The target was glycine cleavage system H protein 1 from Pseudomonas aeruginosa.

Target sequence: MSKLRFTTDHEWLRQDDDGLLTVGITAYAQDALGDVVFVQLPELGEHAAGSEVAVLESVKAASNILMPLDGEVVAINDALPDAPELVNQDPLGEAWFFRFRPADAGAWEKLLDQAAYDRLLNANADA

Starting minibinder sequence: SSEEIEIRIKILNKQARETYAQLRAFKKRLEENKKNGEGSEENEILEELIEILSEELEELIEQLREAYQQ

Backbone model:
Amino acid sequence: MSKLRFTTDHEWLRQDDDGLLTVGITAYAQDALGDVVFVQLPELGEHAAGSEVAVLESVKAASNILMPLDGEVVAINDALPDAPELVNQDPLGEAWFFRFRPADAGAWEKLLDQAAYDRLLNANADA
Amino acid sequence: SSEEIEIRIKILNKQARETYAQLRAFKKRLEENKKNGEGSEENEILEELIEILSEELEELIEQLREAYQQ
């Protein structure tokens, strides 16, 4: 249950206590973005899957973080806007973006497991 | 100096976050009005504010990029 799952948009999710899911971006995503200079986190409250809930700006590009599943954002990482470089330094740890309660606990099963995500990355690397 | 650049980054970051928050709020209000079929005059004002704030945000982000490259 502590294992990560992923979206095709290079977000990771981790199951935490009390049915909460923690969200961040993968090591692949932060490497592709380059040095992050700005982070805007979501508003607390309900968000629909696929809505734009956070923004990253890097030296090269902008990227939006999409809500991975329907749910309610209950916490954000207040350290992140003040230190955007954490996204590059520790994307799977200190640079978590937000925590949310999914509307449907079964939606977790629809996400990519590590093997499926690795296959996605390998297909991209063959290009 | 290094200290002056760090202070500038912090100021720009706060300004960009505030601008982004205002932009997000106006876009949300515009979406709500369009769903309800209400607020046609307000929507014109919101669209103009969104355009102005979007340009301001782009300028702040570019200044952040420049500051990080110094």
């Amino acid at each position: 249950m502590s294992k990560l799952r992923f979206t095709t948009d290079h977000e990771w999710l981790r199951q935490d206590d009390d049915g909460l899911l923690t969200v961040g971006i993968t090591a692949y995503a932060q490497d592709a973005l380059g040095d992050v200079v700005f982070v805007q986190l979501p508003e607390l409250g309900e968000h629909a899957a696929g809505s734009e809930v956070a923004v990253l700006e890097s030296v090269k590009a902008a990227s939006n973080i999409l809500m991975p599943l329907d749910g309610e954002v209950v916490a954000i990482n207040d350290a992140l806007p003040d230190a955007p470089e954490l996204v590059n330094q520790d994307p799977l740890g200190e640079a978590w973006f937000f925590r949310f309660r999914p509307a449907d606990a079964g939606a977790w099963e629809k996400l990519l497991d590590q093997a499926a995500y690795d296959r996605l990355l390998n297909a991209n690397a063959d290009a | 100096s290094s200290e002056e650049i760090e202070i500038r980054i912090k100021i720009l970051n706060k300004q960009a976050r505030e601008t982004y928050a205002q932009l997000r709020a106006f876009k949300k209000r515009l979406e709500e009005n369009k769903k309800n079929g209400e607020g046609s005059e307000e929507n014109e004002i919101l669209e103009e504010l969104i355009e102005i704030l979007s340009e301001e945000l782009e300028e702040l982000i570019e200044q952040l990029r420049e500051a990080y490259q110094q």

Every structure and every effect on binding reported here was computed rather than measured.

## Round 1: R17L+Q69N

With R17L+Q69N adopted, the binder was predicted to hold the target far more loosely than the starting design did. R17, on the binder's first helix, had packed against target F38, Q40 and P81 and formed a salt bridge with target D82. Binder Q69, on the second helix, had only grazed target V59. The variant could not be placed reliably on the target. Leucine offers neither a charge nor a hydrogen-bonding group, which made R17L the likelier cause, though it was not tested alone. The starting design remained the current lead.

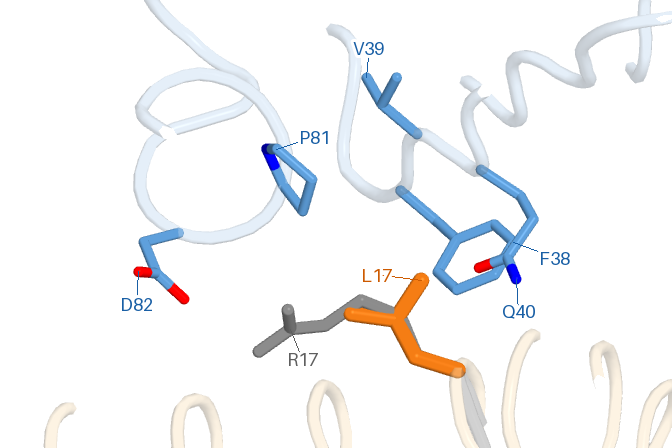
R17L is laid onto the earlier pose near target F38, Q40, P81 and D82, with the old side chain gray, the new one orange and target residues blue. These views use one predicted model apiece and draw its polar contacts as dashes; some don't hold up in repeat predictions, and the text doesn't count them.

## Round 2: N13H+R65H

In the N13H+R65H variant, the modelled interaction with the target was greatly weakened. Binder N13 had hydrogen-bonded to the backbone of target P81. Binder R65 had made a salt bridge with target E57, bonded to the backbone of S58 and packed against V59. No dependable model of the complex emerged. Histidine is bulkier than asparagine, shorter than arginine and mostly uncharged, so it may have fitted neither role. Both mutations were dropped.

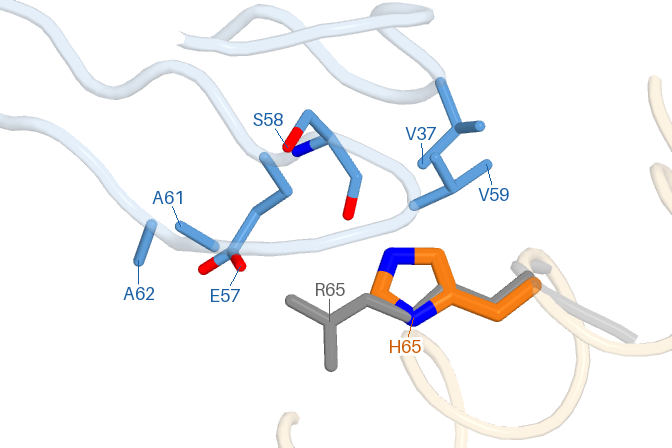
R65H is overlaid on the earlier pose beside target E57, S58 and V59.

## Round 3: A21S+L23R

Once A21S+L23R was introduced, the design became a tighter binder in the prediction. Binder A21 had only brushed target Q40, whereas serine hydrogen-bonded to it, adding a polar contact with little extra bulk. Binder position 23 made no consistent contact as either leucine or arginine. The new bond was the visible explanation, but a positive charge could also have helped near this acidic target. The pair became the current lead.

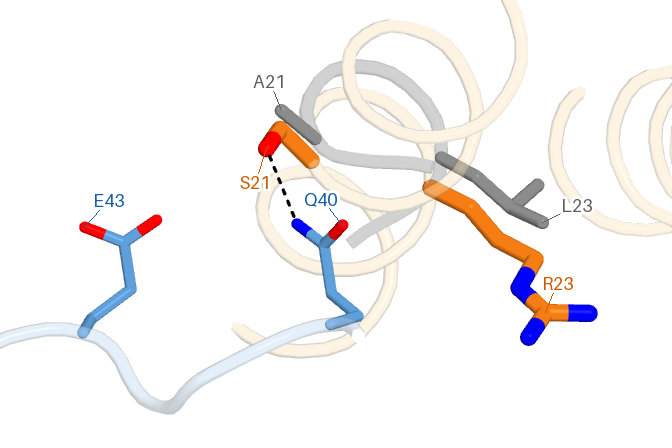
A21S and L23R are shown with target Q40 and E43.

## Round 4: R17N+Y20F

After R17N+Y20F was adopted, the binder was expected to bind more tightly than the current lead. Binder R17 had contacted target F38, Q40, P81 and D82. The shorter N17 gave up the D82 salt bridge, but packed against target P81 and hydrogen-bonded to its backbone. Binder F20 kept the tyrosine's packing against target F38 and Q40 while losing V55.

Elsewhere, binder L57 gained contact with target F38, and binder Y68 with target V59. Binder L64 lost contact with target F38, and binder S21 lost its bond to target Q40. The smaller side chains may have let the helices settle better, although the mixed changes gave no single explanation. This variant became the current lead.

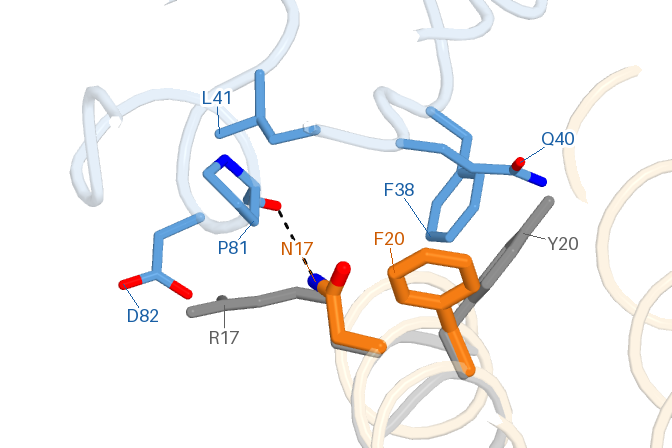
R17N and Y20F are shown near target F38, Q40, P81 and D82, with the old binder laid onto the new pose.

## Round 5: R24W+N36K

In the R24W+N36K variant, the predicted interaction was much weaker. Binder R24 had bonded to the backbone of target L41 and had both packed against and formed a salt bridge with target E43. Binder N36 had no lasting contact. The variant's position on the target was uncertain. Tryptophan could not replace the salt bridge, and its rigid ring may have fitted poorly in this setting. The current lead was kept.

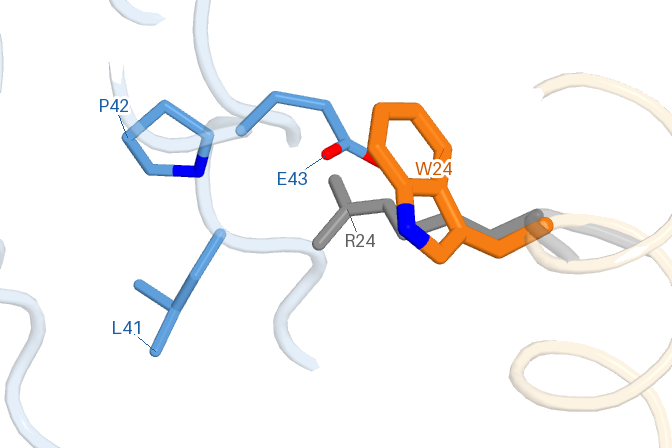
R24W is superimposed on the earlier pose next to target L41, P42 and E43.

## Round 6: R24W+E55A

With R24W+E55A introduced, the design was computed to be a far weaker binder. Binder E55 had no regular contact with the target, while R24W again removed the arginine that engaged target L41 and E43. No reliable arrangement was found. Two similar results with different partner mutations away from the interface suggested that tryptophan was the difficulty on this background. Neither mutation was retained.

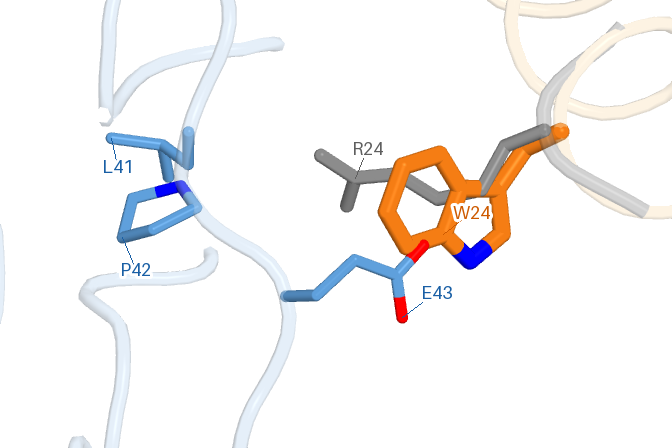
R24W is placed on the earlier pose alongside target L41, P42 and E43.

## Round 7: N13K+Y68R

Once N13K+Y68R was adopted, the binder was predicted to bind much more loosely. Binder N13 had bonded to the backbone of target P81, and binder Y68 had lain against target D35, V37 and V59. The complex could not be modelled with confidence. Long, charged side chains probably substituted poorly for a compact amide, for a ring covering two valines, or for both. The current lead stood.

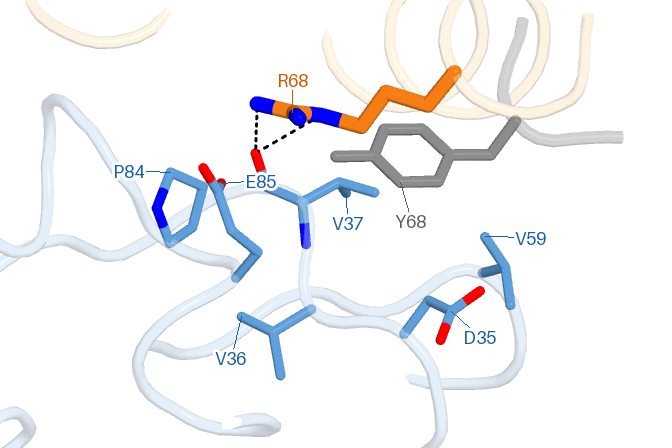
Y68R is shown near target D35, V37 and V59.

## Round 8: N17Q+R24W

In the N17Q+R24W variant, the computed interaction was greatly weakened. Binder Q17, one methylene longer than asparagine, kept the bond to the backbone of target P81 but no longer packed against that residue. Binder W24 rested on target E43 without the salt bridge or the bond to target L41. Binder F20 gained target V55, but binder L57 lost target F38 and binder Y68 lost target V59. The ring seemed to have found too little packing to repay these losses, and the variant was set aside.

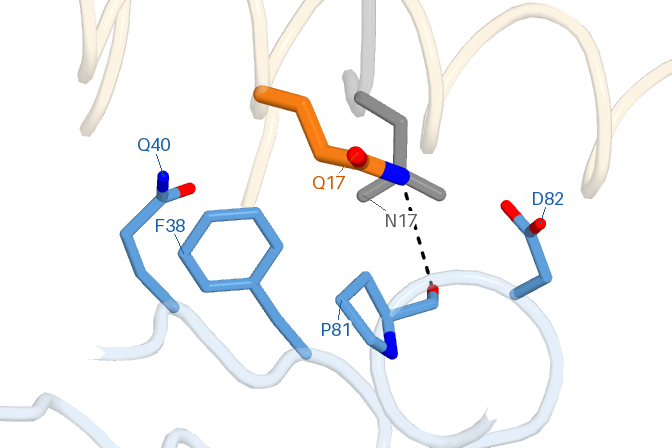
N17Q is shown with target F38, Q40, P81 and D82.

## Round 9: A16G+F20N

Introducing A16G+F20N gave a far weaker binder in the prediction. Binder A16 and F20 had both packed against target F38, with F20 also touching target Q40. The variant had no well-defined placement. Trading an aromatic ring for a small polar amide probably left the F38 patch poorly covered, though the glycine's share could not be separated. The current lead was unchanged.

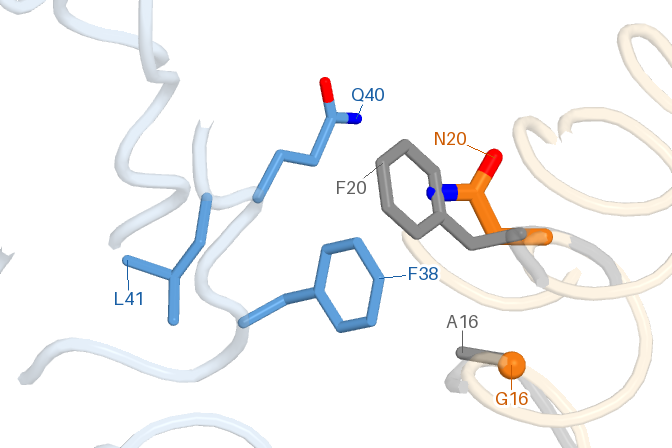
F20N and A16G are laid onto the earlier pose near target F38, Q40 and L41.

## Round 10: N17D+F20T

With N17D+F20T adopted, the binder was expected to hold the target far more loosely. No trustworthy complex was obtained. Unlike binder N17, aspartate could not donate a side-chain hydrogen bond to the backbone of target P81, and it would bring a negative charge close to target D82. Threonine removed the ring that had packed against target F38 and Q40. Either loss could have been responsible, and both mutations were discarded.

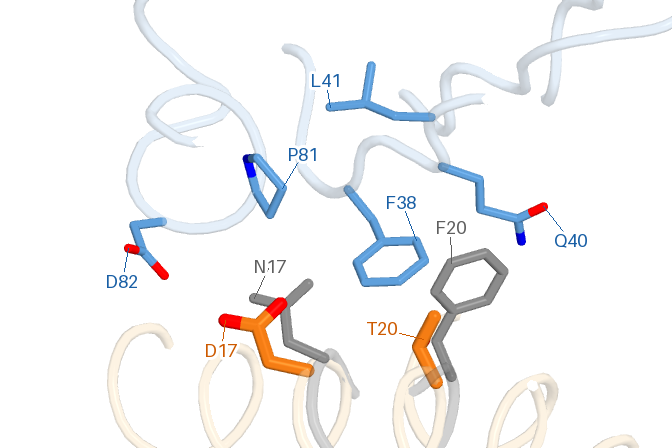
F20T and N17D are overlaid on the earlier pose beside target F38, Q40, P81 and D82.

## Round 11: N17F+R65K

In the N17F+R65K variant, the predicted interaction was sharply weakened. Phenylalanine put a large ring where binder N17 had bonded to target P81. Lysine kept the charge with which binder R65 had paired with target E57, but lacked the broad guanidinium group suited to reaching the backbone of target S58 as well. With the binding arrangement unresolved, these explanations remained inferences. The current lead was retained.

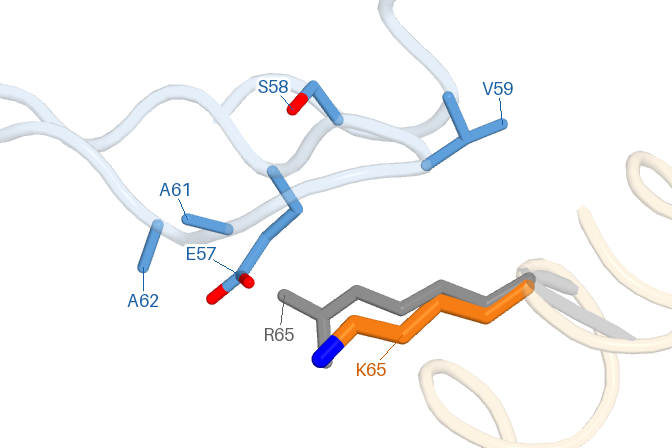
R65K is superimposed on the earlier pose near target E57, S58 and V59.

## Round 12: N17V+R24N

Once N17V+R24N was introduced, the design became a much weaker binder in the model. Binder V17 still packed against target P81 but could not bond to its backbone. Binder N24 hydrogen-bonded to target E43, giving up the arginine's salt bridge, packing and bond to target L41. Binder K28 picked up a salt bridge with target E43, which apparently did not offset the two lost backbone bonds. The variant was not carried forward.

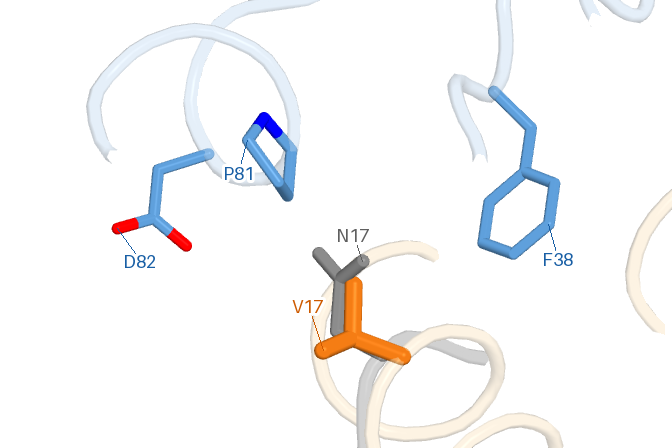
N17V is shown beside target F38, P81 and D82.

## Round 13: K10R+Y68E

After K10R+Y68E was adopted, the binder was predicted to bind far more loosely. Binder K10 had only skimmed target D82 and E85, and arginine preserved its charge. Y68E replaced the ring lying on target D35, V37 and V59 with a carboxylate. No convincing placement emerged, plausibly because glutamate would cover the valines poorly and repel target D35. The current lead stayed in place.

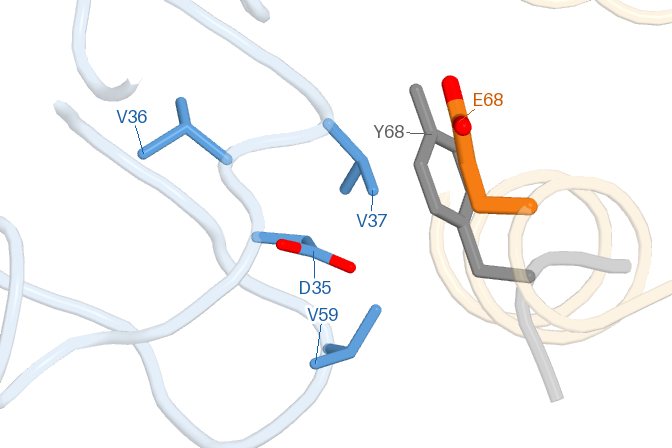
Y68E is shown with target D35, V37 and V59.

## Round 14: A16G+R24W

In the A16G+R24W variant, the modelled interaction with the target was strengthened. The binder shifted on the target, and binder G16 only grazed target F38, where alanine had packed. Binder W24 left the arginine's site at target L41 and E43 and spread across target Q40, E52, V53, A54 and V55.

Binder N13 gained a bond to the backbone of target V37 and packing against P84, and binder F20 gained target V39. In exchange, binder N17 stopped packing against target P81, and binder R65 lost its salt bridge with target E57 and its bond to S58.

R24W had fared badly in all three variants that kept binder A16. Removing that methyl group may have let the helix reseat around target F38 and deliver the tryptophan to a broader surface. Neither mutation was tested alone, so the gain belonged to the pair, which became the current lead.

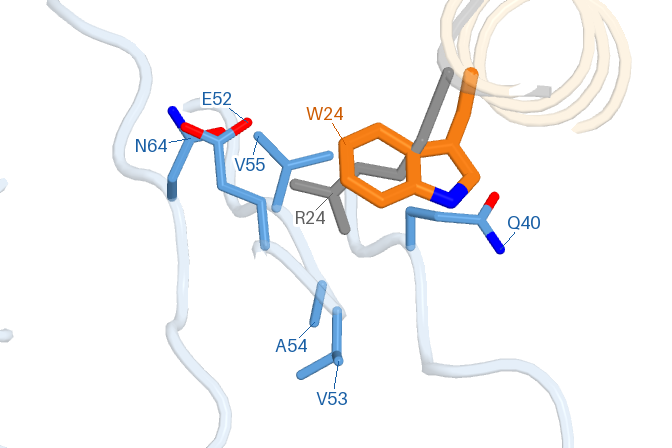
R24W is shown against target Q40, E52, V53, A54 and V55, with the old binder laid onto the new pose.

## Round 15: F20V+Y68R

With F20V+Y68R introduced, the design was expected to be a far weaker binder. Binder F20 had spanned target F38, V39, Q40, V55 and E57, whereas valine reached only F38 and Q40. Binder Y68 had packed against target D35 and V59, but arginine merely brushed target V37. The binder also lost N13's packing on target P84, S21's restored bond to target Q40 and K28's bond to the backbone of target E52. Removing both rings appeared to loosen the wider interface, and the current lead was kept.

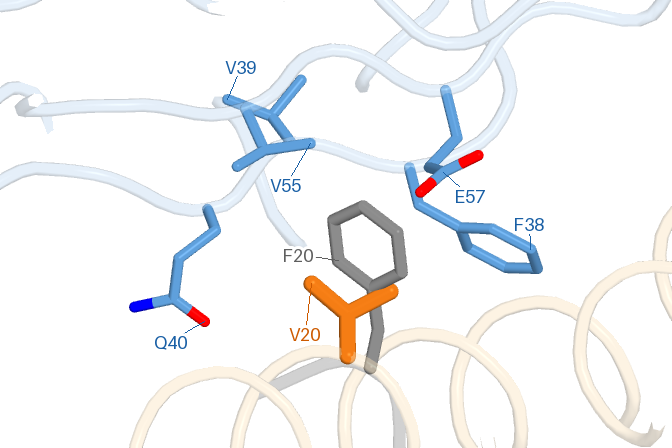
F20V is shown with target F38, V39, Q40, V55 and E57.

## Round 16: W24M+R65L

Once W24M+R65L was adopted, the binder was computed to bind much more loosely. Binder W24 had covered target Q40 and E52 through V55, while binder R65 had packed against target V59 and bonded to its backbone. The variant could not be positioned reliably. Methionine lacks tryptophan's broad, flat face and leucine cannot make arginine's hydrogen bond, so hydrophobicity alone probably did not suffice. Both mutations were dropped.

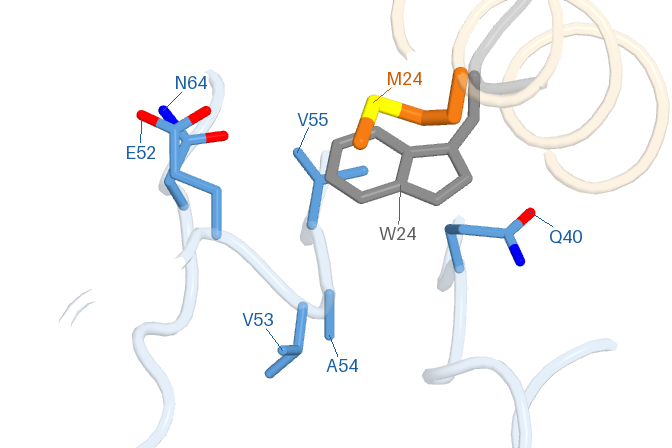
W24M is laid onto the earlier pose near target Q40, E52, V53, A54 and V55.

## Round 17: K10L+G16K

In the K10L+G16K variant, the predicted interaction was greatly weakened. Binder K10 had formed a salt bridge with target E85 in the current lead, and binder G16 had lightly touched target F38. No dependable complex was found. Leucine removed the charge, while lysine at position 16 may have crowded target F38. The current lead was unchanged.

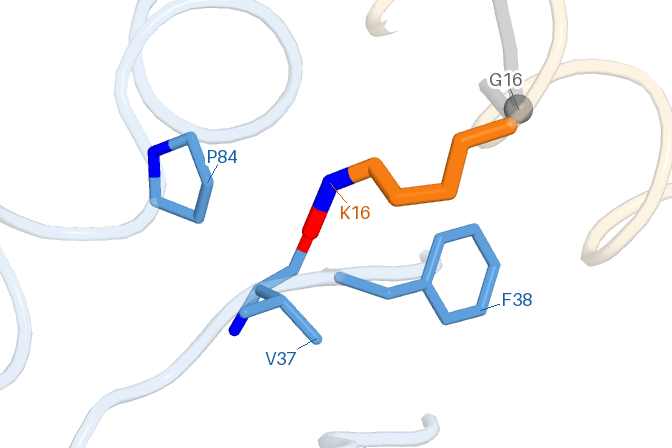
G16K is shown near target V37, F38 and P84.

## The resulting design

The best design was the one from round 14, carrying A16G+R17N+Y20F+A21S+L23R+R24W. It was predicted to bind far better than the starting design, with a confidently modelled interface.

Final sequence: SSEEIEIRIKILNKQGNETFSQRWAFKKRLEENKKNGEGSEENEILEELIEILSEELEELIEQLREAYQQ

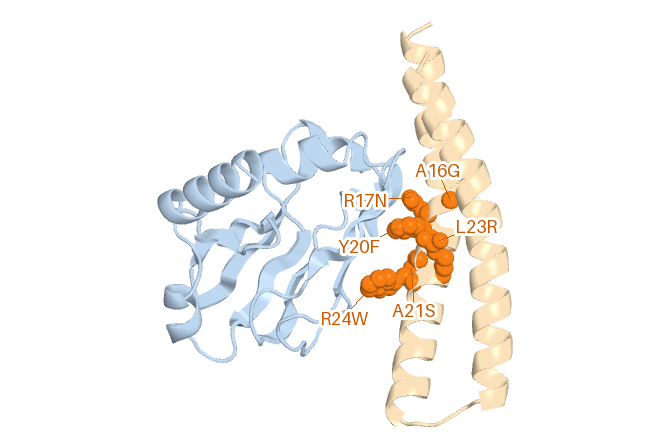
The whole final complex is shown with the target pale blue, the binder pale orange and the side chains that differ from the start as orange spheres.

## What the predictions favored

The predictions favored aromatic and hydrophobic cover for the target's strands, centered on target F38. Binder F20, L57, I61 and L64 all packed against that residue, and binder Y68 covered target D35 and V59. Binder W24 suited the surface formed by target Q40 and E52 through V55, but was favored only alongside glycine at binder position 16.

Around this core, the models favored compact polar side chains. Binder N13 and N17 bonded to the backbone of target P81, N13 also reached the backbone of target V37, and binder S21 bonded to target Q40. Basic residues suited the edges, with binder K10 and R23 pairing with target E85 and E57, and binder K28 and R65 bonding to the backbones of target E52 and V59. Binder E31 lay close to the like-charged target E52, a possible liability that was never tested.

The predictions disfavored variants with small residues in place of binder F20, charged residues in place of Y68, a long side chain at 16, or replacements for N13, N17 or R65. Because every round changed two positions, these preferences were best supported where they recurred with different partners, as at binder positions 17, 20, 65 and 68.